# Side-chain changes in a nanobody designed against a DUF2190 family protein

The target is a DUF2190 family protein from Alphaproteobacteria: MRNYIQKGDTLTFTSADPVTSGQGVVMNALFGIAATSAAANQPFEASVVGVFELPKVAGAIAPGAKVYWKADTANVTTTATGNKLIGAATEAAADTATTVRVRLNGSV

The starting nanobody, numbered sequentially along its chain: QVQLQESGGGLVQAGGSLRLSCAVSGIAVDKANMYWYRQAPGKQRELVAIIWSEGGTNYADSAKGRFTISRDNTKNTVYLQMDNLKPEDTAVYYCNALRGLRKYWGQGTQVTVSS

Predicted complex (target, then binder):
Amino acid sequence: MRNYIQKGDTLTFTSADPVTSGQGVVMNALFGIAATSAAANQPFEASVVGVFELPKVAGAIAPGAKVYWKADTANVTTTATGNKLIGAATEAAADTATTVRVRLNGSV
Amino acid sequence: QVQLQESGGGLVQAGGSLRLSCAVSGIAVDKANMYWYRQAPGKQRELVAIIWSEGGTNYADSAKGRFTISRDNTKNTVYLQMDNLKPEDTAVYYCNALRGLRKYWGQGTQVTVSS
Repeated sequence: MRNYIQKGDTLTFTSADPVTSGQGVVMNALFGIAATSAAANQPFEASVVGVFELPKVAGAIAPGAKVYWKADTANVTTTATGNKLIGAATEAAADTATTVRVRLNGSV
Repeated sequence: QVQLQESGGGLVQAGGSLRLSCAVSGIAVDKANMYWYRQAPGKQRELVAIIWSEGGTNYADSAKGRFTISRDNTKNTVYLQMDNLKPEDTAVYYCNALRGLRKYWGQGTQVTVSS
């Protein structure tokens, strides 16, 4: 297929700020987890799909719930307003759980 | 880079109090969830207390009513006030933060409670 380039699960980006492997990164409409580290303005790889265990805000999250990235605190939330949709929880997270498992949907 | 450093541990008699401190650099303590864990000899590391980025708190059952987590955003420091200490509270106490998949730990501070 002439117009196929790659599967699109992992993409290459740059950021004005340094990026550390494992960091959640927002790249305009996209969200991903940095697979590599890079200095400012150097390329890094980020996974934009997949299941990741990420820190969450206080409160329980139901399985299958839509989840959003709260960039200022680097946490997963179920609150849509002011936050970026990143996918859905794959399992329940209890009220006091420190993390939630998120399937990144790769959508805008 | 992110660094966490605990202090304030020591030897105390049962019924006594200690205040642990966690000095943080590389992240603002009000822009991340902050955690206290402990590990007693021969036991697994266990969660003790949470202060959520928005300021709410949660505690393990073993700490509830006796321990208080707090933070000072101007000093970028997290605290664990431990009151009415018991011998079973003897452990190394660790400060922890998460950023994405990365976990950041301090070196730990020893708390020993004598009967």

All structures and binding effects described here are computed predictions, not laboratory measurements.

## CDR3 and the surrounding contacts

Variant Leu101→Asp has far lower predicted target affinity than the parent sequence, meaning the best design so far, here the starting nanobody. In the parent, Leu101 of the binder's CDR3 loop rests against target Gly22, Ile33 and Phe52, and its backbone hydrogen-bonds to that of Gly22. With aspartate, the binder cannot be placed reliably on the target. A likely reason is that a carboxylate is costly to strip of water, and these nonpolar neighbors offer nothing in return.

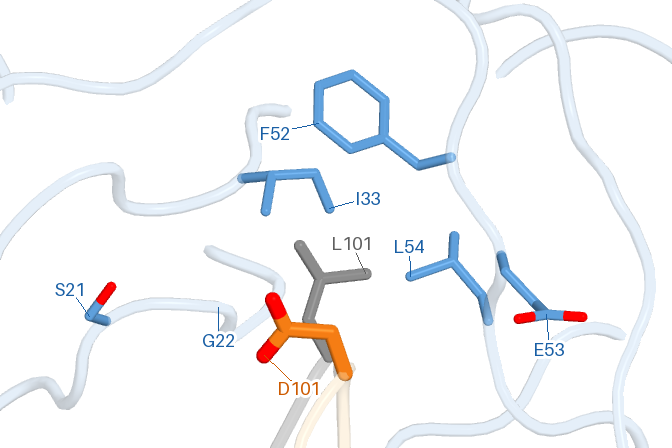
Leu101→Asp beside target Gly22, Ile33 and Phe52, with the old side chain in gray, the new one in orange and target residues in blue. The close-ups each come from a single predicted structure, whose polar contacts are dashed; the text counts only contacts that most of the models share.

Combining Ile50→Leu, Leu98→Ile and Arg102→Lys is predicted to weaken binding greatly. In the parent sequence, Ile50 of CDR2 grazes target Thr96 and Thr98, while in CDR3, Leu98 sits on target Pro55 and Arg102 lies along target Thr20 and Ser21. Each change looks conservative, yet no convincing complex emerges. Altered branching or reach may spoil the fit, but no single change can be blamed.

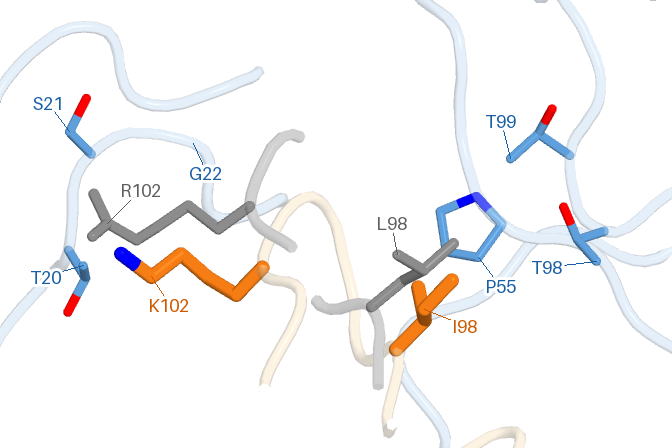
Arg102→Lys and Leu98→Ile near target Thr20, Ser21 and Pro55.

In terms of binding the target, Asp30→Asn, Leu98→Met and Arg102→Lys are expected to leave the binder on par with the parent sequence. Binder position 30, in CDR1, brushes target Thr73 either way. The flexible Met98 keeps target Pro55 and reaches target Thr99, and binder Trp52 picks up target Lys56, but the shorter Lys102 only skims the stretch that arginine lay against. Gains and losses may cancel, and the parent is kept. Lysine at 102 is evidently tolerable in this combination.

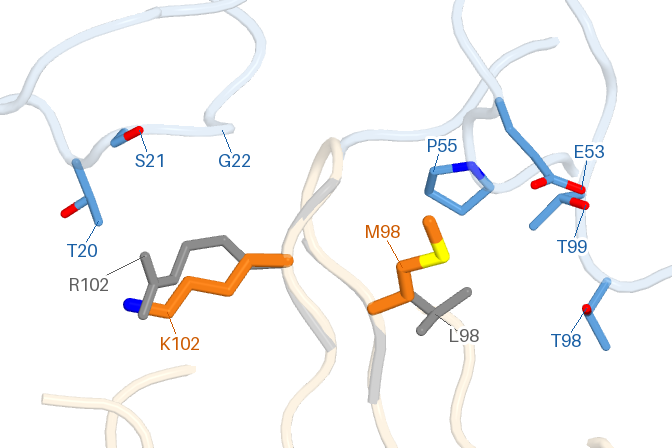
Leu98→Met and Arg102→Lys with target Thr20, Ser21, Pro55 and Thr99.

The variant with Tyr35→Phe, Ser53→Lys and Gly100→Thr has much lower computed affinity than the parent sequence. Before the changes, binder Tyr35 contacts target Thr98, binder Ser53 contacts target Thr73, and binder Gly100 passes close to target Gly22, Gly24 and Glu53 through Pro55. Afterward, the binding geometry is uncertain. A branched threonine may not fit where glycine lies so near the target, though the lost tyrosine hydroxyl or the added lysine could matter as much.

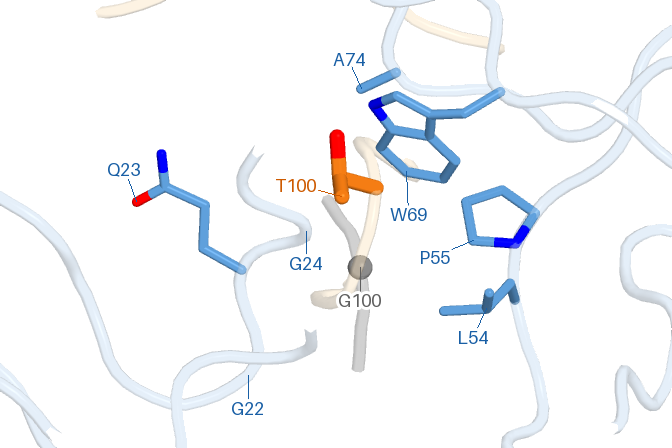
Gly100→Thr, with the variant laid onto the parent's pose, near target Gly22, Gly24, Leu54 and Pro55.

Together, Asn58→His, Leu98→Tyr and Lys103→Met sharply weaken predicted binding. In the parent sequence, Asn58 of CDR2 touches target Thr96 and binder Leu98 covers target Pro55, while binder Lys103 has no lasting partner. The variant brings rings into both contacting positions, which could crowd them, but it gives no dependable structure in which to check that.

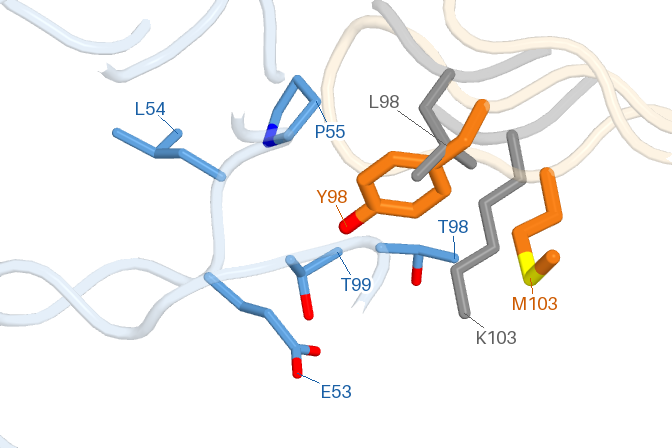
Leu98→Tyr and Lys103→Met with target Glu53, Pro55 and Thr99.

## CDR2 and the target loops around Ala58 and Thr96

For binding the target, Trp52→Phe is predicted to make the binder far inferior to the parent sequence. Trp52, in CDR2, spreads its indole across target Val57, Ala58 and Thr96, bridging neighboring loops. Phenylalanine is still aromatic, but the model no longer settles on a bound arrangement. The smaller ring probably covers too little of this surface while offering no new interaction to compensate.

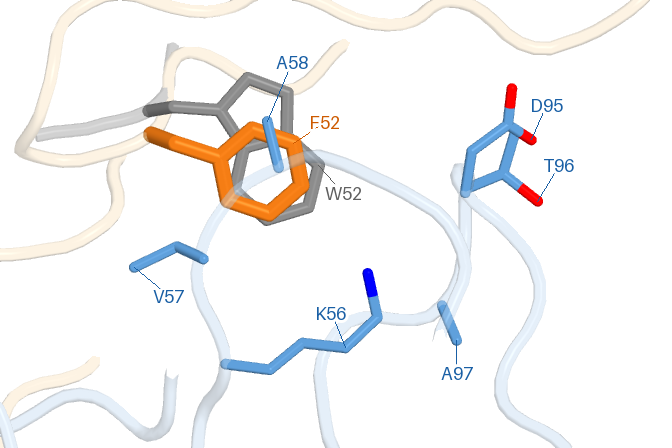
Trp52→Phe beside target Val57, Ala58 and Thr96.

Variant Asn58→Met has lower predicted affinity than the parent sequence. The binder's methionine keeps asparagine's contact with target Thr96 and extends to target Asp95, so it touches more and still fares worse. My reading is that a greasy side chain suits this polar, acidic loop poorly, since it covers groups it cannot donate hydrogen bonds to.

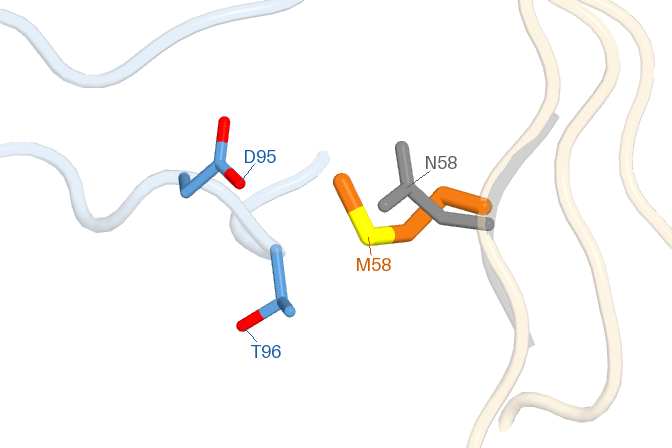
Asn58→Met next to target Asp95 and Thr96.

Ile50→Met with Trp52→Met and Arg102→Gln severely weakens modelled binding. The binder gives up the indole on target Val57, Ala58 and Thr96, the branched side chain near target Thr96 and Thr98, and the arginine along target Thr20 and Ser21. No well-defined complex results. Methionine is hydrophobic, but a flexible chain is plausibly a poor substitute for a flat, rigid ring, and the other changes may add to the loss.

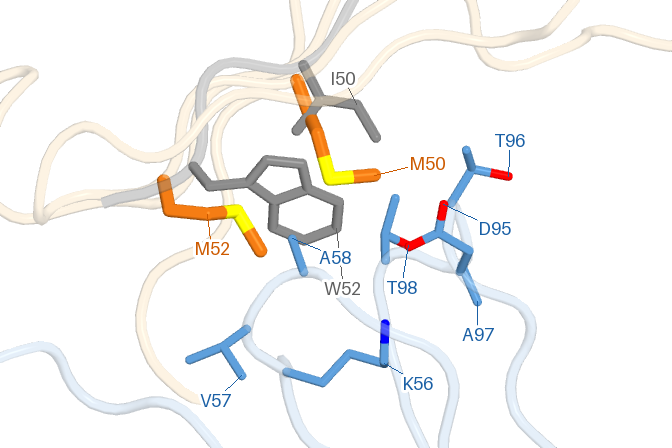
Trp52→Met and Ile50→Met among target Val57, Ala58, Thr96 and Thr98.

As a partner for the target, the binder carrying Ile50→Leu, Trp52→Met and Tyr104→Pro is expected to be far inferior to the parent sequence. Its CDR2 again loses the ring that spans target Val57, Ala58 and Thr96, and its placement is again unreliable. Binder Tyr104 makes only glancing contact with target Thr20, but proline removes a backbone NH and restricts the chain, so it could distort the base of CDR3. These effects cannot be separated here.

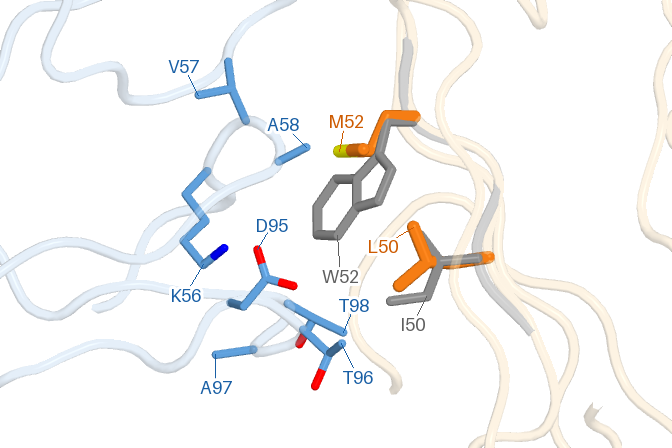
Trp52→Met and Ile50→Leu, with the variant laid onto the parent's pose, near target Val57, Ala58 and Thr96.

## The surface around target Pro55 and Thr98

Variant Tyr35→Trp has far lower computed affinity than the parent sequence. Tyr35, at the end of CDR1, leans on target Thr98, and with tryptophan there is no trustworthy binding mode. The site may lack room for a fused ring, or it may depend on the tyrosine hydroxyl in a way the contacts do not reveal.

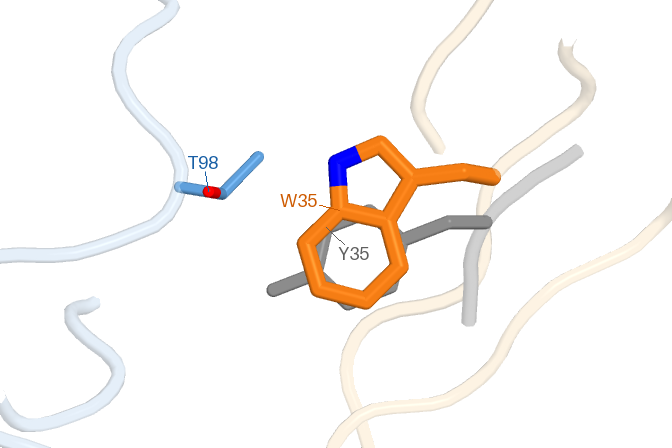
Tyr35→Trp beside target Thr98.

Leu98→Gly is predicted to weaken binding. It deletes the binder side chain that rests on target Pro55, and the complex becomes poorly defined. Proline presents a small nonpolar ring that aliphatic carbons cover well, so losing that cover probably hurts. Glycine may also loosen CDR3.

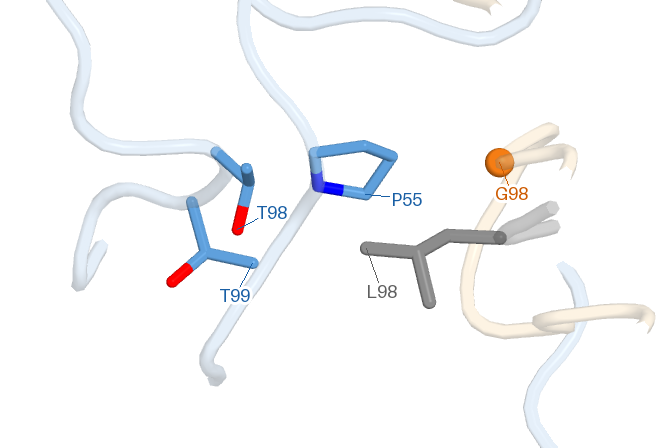
Leu98→Gly near target Pro55, Thr98 and Thr99.

## Across CDR2 and CDR3

In predicted binding, Trp52→Asp, Ser53→Phe and Arg102→Tyr make the binder far inferior to the parent sequence. The changes replace the residues facing target Val57, Ala58 and Thr96, target Thr73, and target Thr20 and Ser21, respectively. Bulk moves along CDR2 by one position, a negative charge appears and a positive one goes. Without a credible structure of the complex, the loss belongs to the combination as a whole.

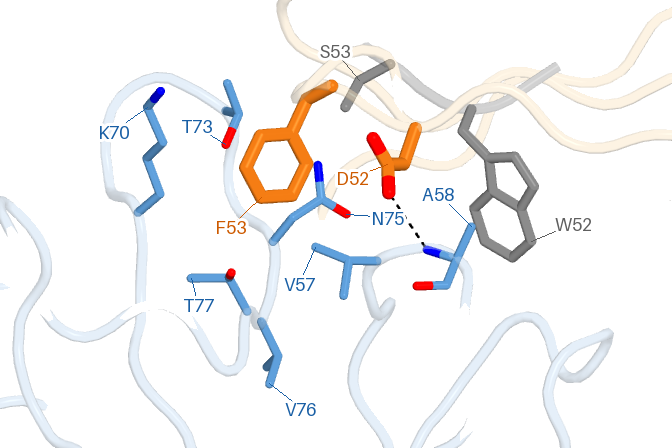
Trp52→Asp and Ser53→Phe with target Val57, Ala58, Thr73 and Asn75.

The variant with Gly100→Ala, Arg102→Tyr and Tyr104→Leu has lower modelled affinity than the parent sequence. Binder Ala100 and Leu104 lose even the light contacts of their predecessors, and Tyr102 only brushes target Thr20 and Ser21. The unchanged binder Leu101 also suffers, losing its backbone hydrogen bond to target Gly22 and its packing against target Ile33 and Phe52. This suggests that changing the flanking residues pulls this part of CDR3 out of its seat.

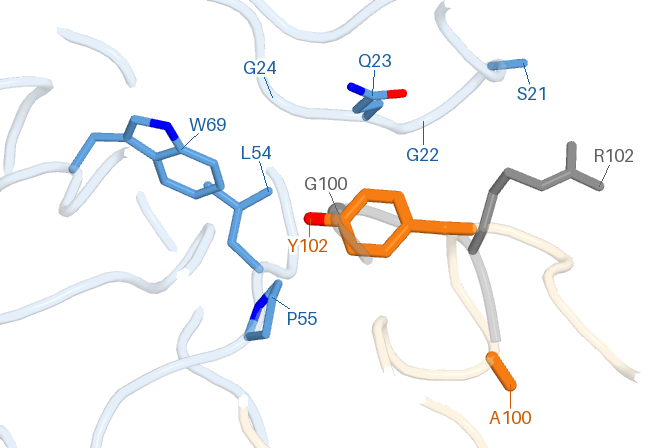
Arg102→Tyr and Gly100→Ala near target Ser21, Gly22 and Pro55.

Leu98→Phe, Arg99→Gln and Gly100→Ala together are expected to weaken binding. In the parent sequence, this run of CDR3 covers target Pro55 through Leu98 and lightly meets target Gly22 through Arg99 and Gly100. The variant finds no clear position on the target. As in the other variants that replace Gly100, lack of room is a reasonable suspicion, but that change is never tested alone.

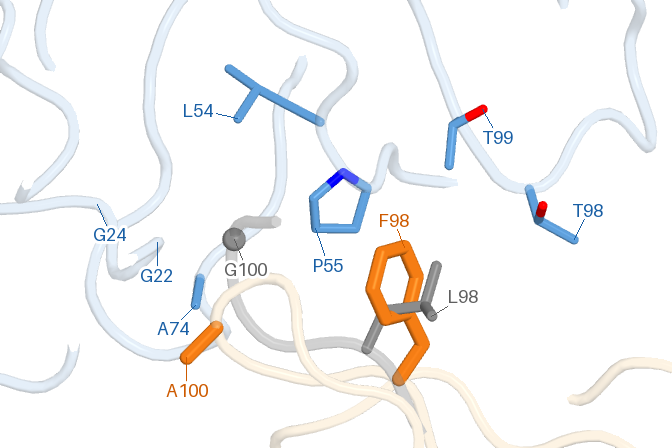
Leu98→Phe and Gly100→Ala with target Gly22, Leu54 and Pro55.

In terms of binding the target, Trp52→Asp, Leu98→Arg and Arg99→Lys are predicted to make the binder superior to the parent sequence. The nanobody shifts on the target. Its Asp52 still touches target Val57 and Ala58 and trades tryptophan's contact with target Thr96 for a hydrogen bond to the Ala58 backbone. Binder Arg98 stays on target Pro55, presumably through its aliphatic stem. Binder Lys99 leaves target Gly22 to hydrogen-bond with the backbone of target Asp72 and lie against target Thr73.

The shift involves unchanged residues too. Binder Lys31 forms a salt bridge with target Asp72, binder Glu54 hydrogen-bonds to target Thr77, and framework Leu47 meets target Thr96. In exchange, binder Asn58 leaves target Thr96, and binder Leu101 loses target Ile33 and the backbone bond to target Gly22. Since Trp52→Asp also appears in a much poorer variant, its value seems to depend on its companions. All three changes carry forward as the new parent sequence.

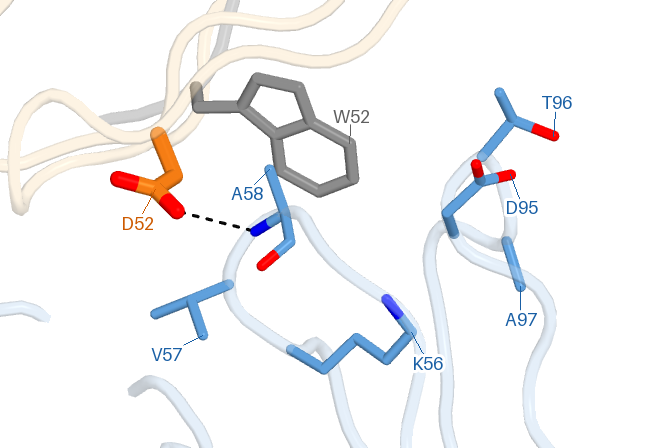
Trp52→Asp beside target Val57, Ala58 and Thr96.

## CDR2 and the target stretch from Lys70 to Thr79

The variant with Ser53→Phe, Asn58→Ser and Leu101→Ile has higher predicted affinity than this new parent. Binder Ser53 touches target Thr73 and hydrogen-bonds to target Asn75, whereas phenylalanine drops that bond and lies across target Val57, Lys70, Thr73, Asn75 and Thr77. Binder Asn58 merely rests on target Asp95, whereas serine adds hydrogen bonds to its side chain and to the backbones of target Gly59 and Asp95. Binder Ile101 keeps leucine's contacts with target Thr20, Gly22 and Gln23.

Elsewhere, binder Glu54 gains a hydrogen bond to target Thr79, and binder Gly100 pairs backbone to backbone with target Ala74. A small hydroxyl tucked between target loops is an appealing explanation, though Ser58 is not tested alone. The parent sequence takes on all three changes.

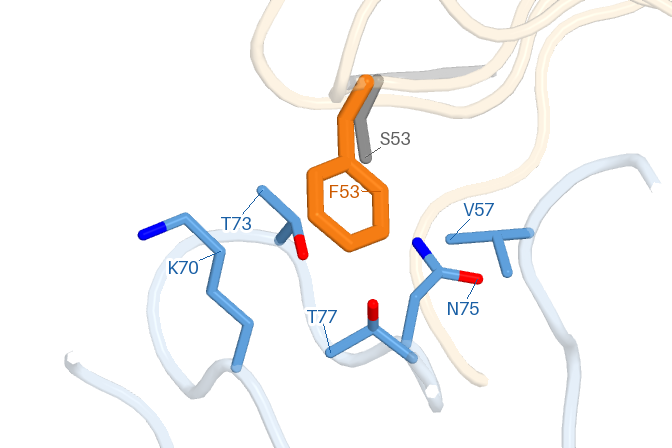
Ser53→Phe with target Val57, Lys70, Thr73, Asn75 and Thr77.

Phe53→Gly improves predicted binding. The ring's broad contact disappears, leaving binder Gly53 just grazing target Thr73, and binder Asp52 no longer packs against target Ala58, although its hydrogen bond remains. Meanwhile binder Lys31 settles against target Asp72, and binder Glu54 against target Lys70. Removing a bulky ring from a mostly polar patch may let these charged neighbors approach, or glycine may ease the CDR2 turn. The preceding gain therefore need not have come from phenylalanine. Gly53 joins the parent sequence.

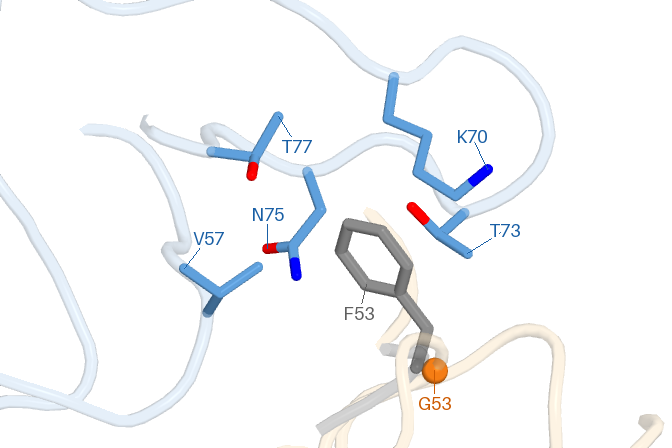
Phe53→Gly with target Val57, Lys70, Thr73, Asn75 and Thr77.

## Contacts at target Gly22, Pro55 and Asp95

For binding the target, Thr57→Ile, Arg98→Gly and Ile101→Val are expected to make the binder inferior to the parent sequence. Binder position 57 only skims target Ala58 with either side chain, and binder Val101 retains target Thr20, Gly22 and Gln23. The clear difference is that binder Gly98 loses arginine's hold on target Pro55. That is the likeliest cause, and it agrees with Leu98→Gly in the earlier pose, though the other changes may contribute.

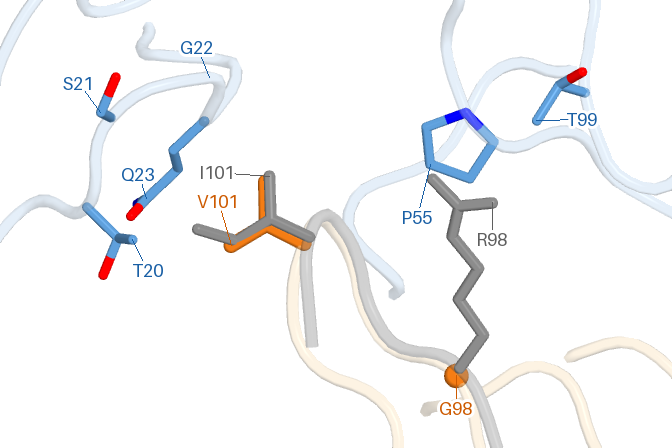
Ile101→Val and Arg98→Gly near target Thr20, Gly22, Gln23 and Pro55.

The variant with Ser58→Ala, Arg98→Tyr and Lys99→Arg has lower computed affinity than the parent sequence. Binder Ala58 touches target Asp95 and Thr96 but loses serine's hydrogen bonds to target Gly59 and Asp95. Binder Tyr98 keeps target Pro55 and adds target Thr98 and Thr99. Binder Arg99 preserves the bond to the target Asp72 backbone while moving from target Thr73 to Ala74, and binder Ile101 slips off target Gln23. The added packing apparently does not repay the lost hydrogen bonds, although no change is isolated.

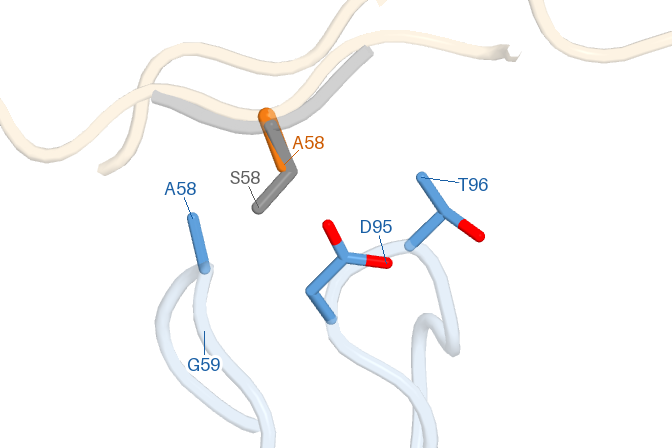
Ser58→Ala beside target Gly59, Asp95 and Thr96.

## The whole interface

The best design carries Trp52→Asp, Ser53→Gly, Asn58→Ser, Leu98→Arg, Arg99→Lys and Leu101→Ile. It is predicted to bind far better than the starting nanobody, through a confidently modelled interface.

Its sequence is: QVQLQESGGGLVQAGGSLRLSCAVSGIAVDKANMYWYRQAPGKQRELVAIIDGEGGTSYADSAKGRFTISRDNTKNTVYLQMDNLKPEDTAVYYCNARKGIRKYWGQGTQVTVSS

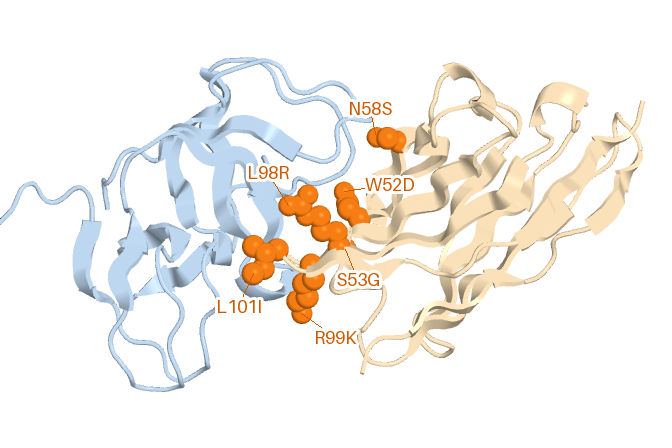
The final complex, with the target in pale blue, the binder in pale orange and side chains that differ from the start as orange spheres.

The predictions favor a binder that meets this target's exposed backbone and polar side chains with well-placed hydrogen bonds. In CDR2, that means Asp52 for the backbone of target Ala58, a minimal Gly53, Glu54 for target Lys70, Thr77 and Thr79, and the small hydroxyl of Ser58 for target Gly59 and Asp95. Binder lysines at 31 and 99 engage target Asp72, binder Asn33 bonds to target Asn75 and the Lys56 backbone, and binder Gly100 pairs with the backbone of target Ala74.

They also favor moderate packing around that network: binder Tyr35 on target Thr98, binder Leu47 and Ile50 by target Thr96, a side chain with a long aliphatic portion at binder 98 over target Pro55, and a branched hydrophobic residue at binder 101 beside target Gly22.

They disfavor glycine at binder 98, nonpolar replacements at 58 and, relative to glycine, a ring at 53. In the starting pose they also disfavor aspartate at 101, tryptophan at 35 and phenylalanine at 52, and every combination that replaces Gly100 does worse. Neither a conservative substitution nor a larger contact patch reliably improves predicted binding, so judge each change together with its neighbors and the pose they produce.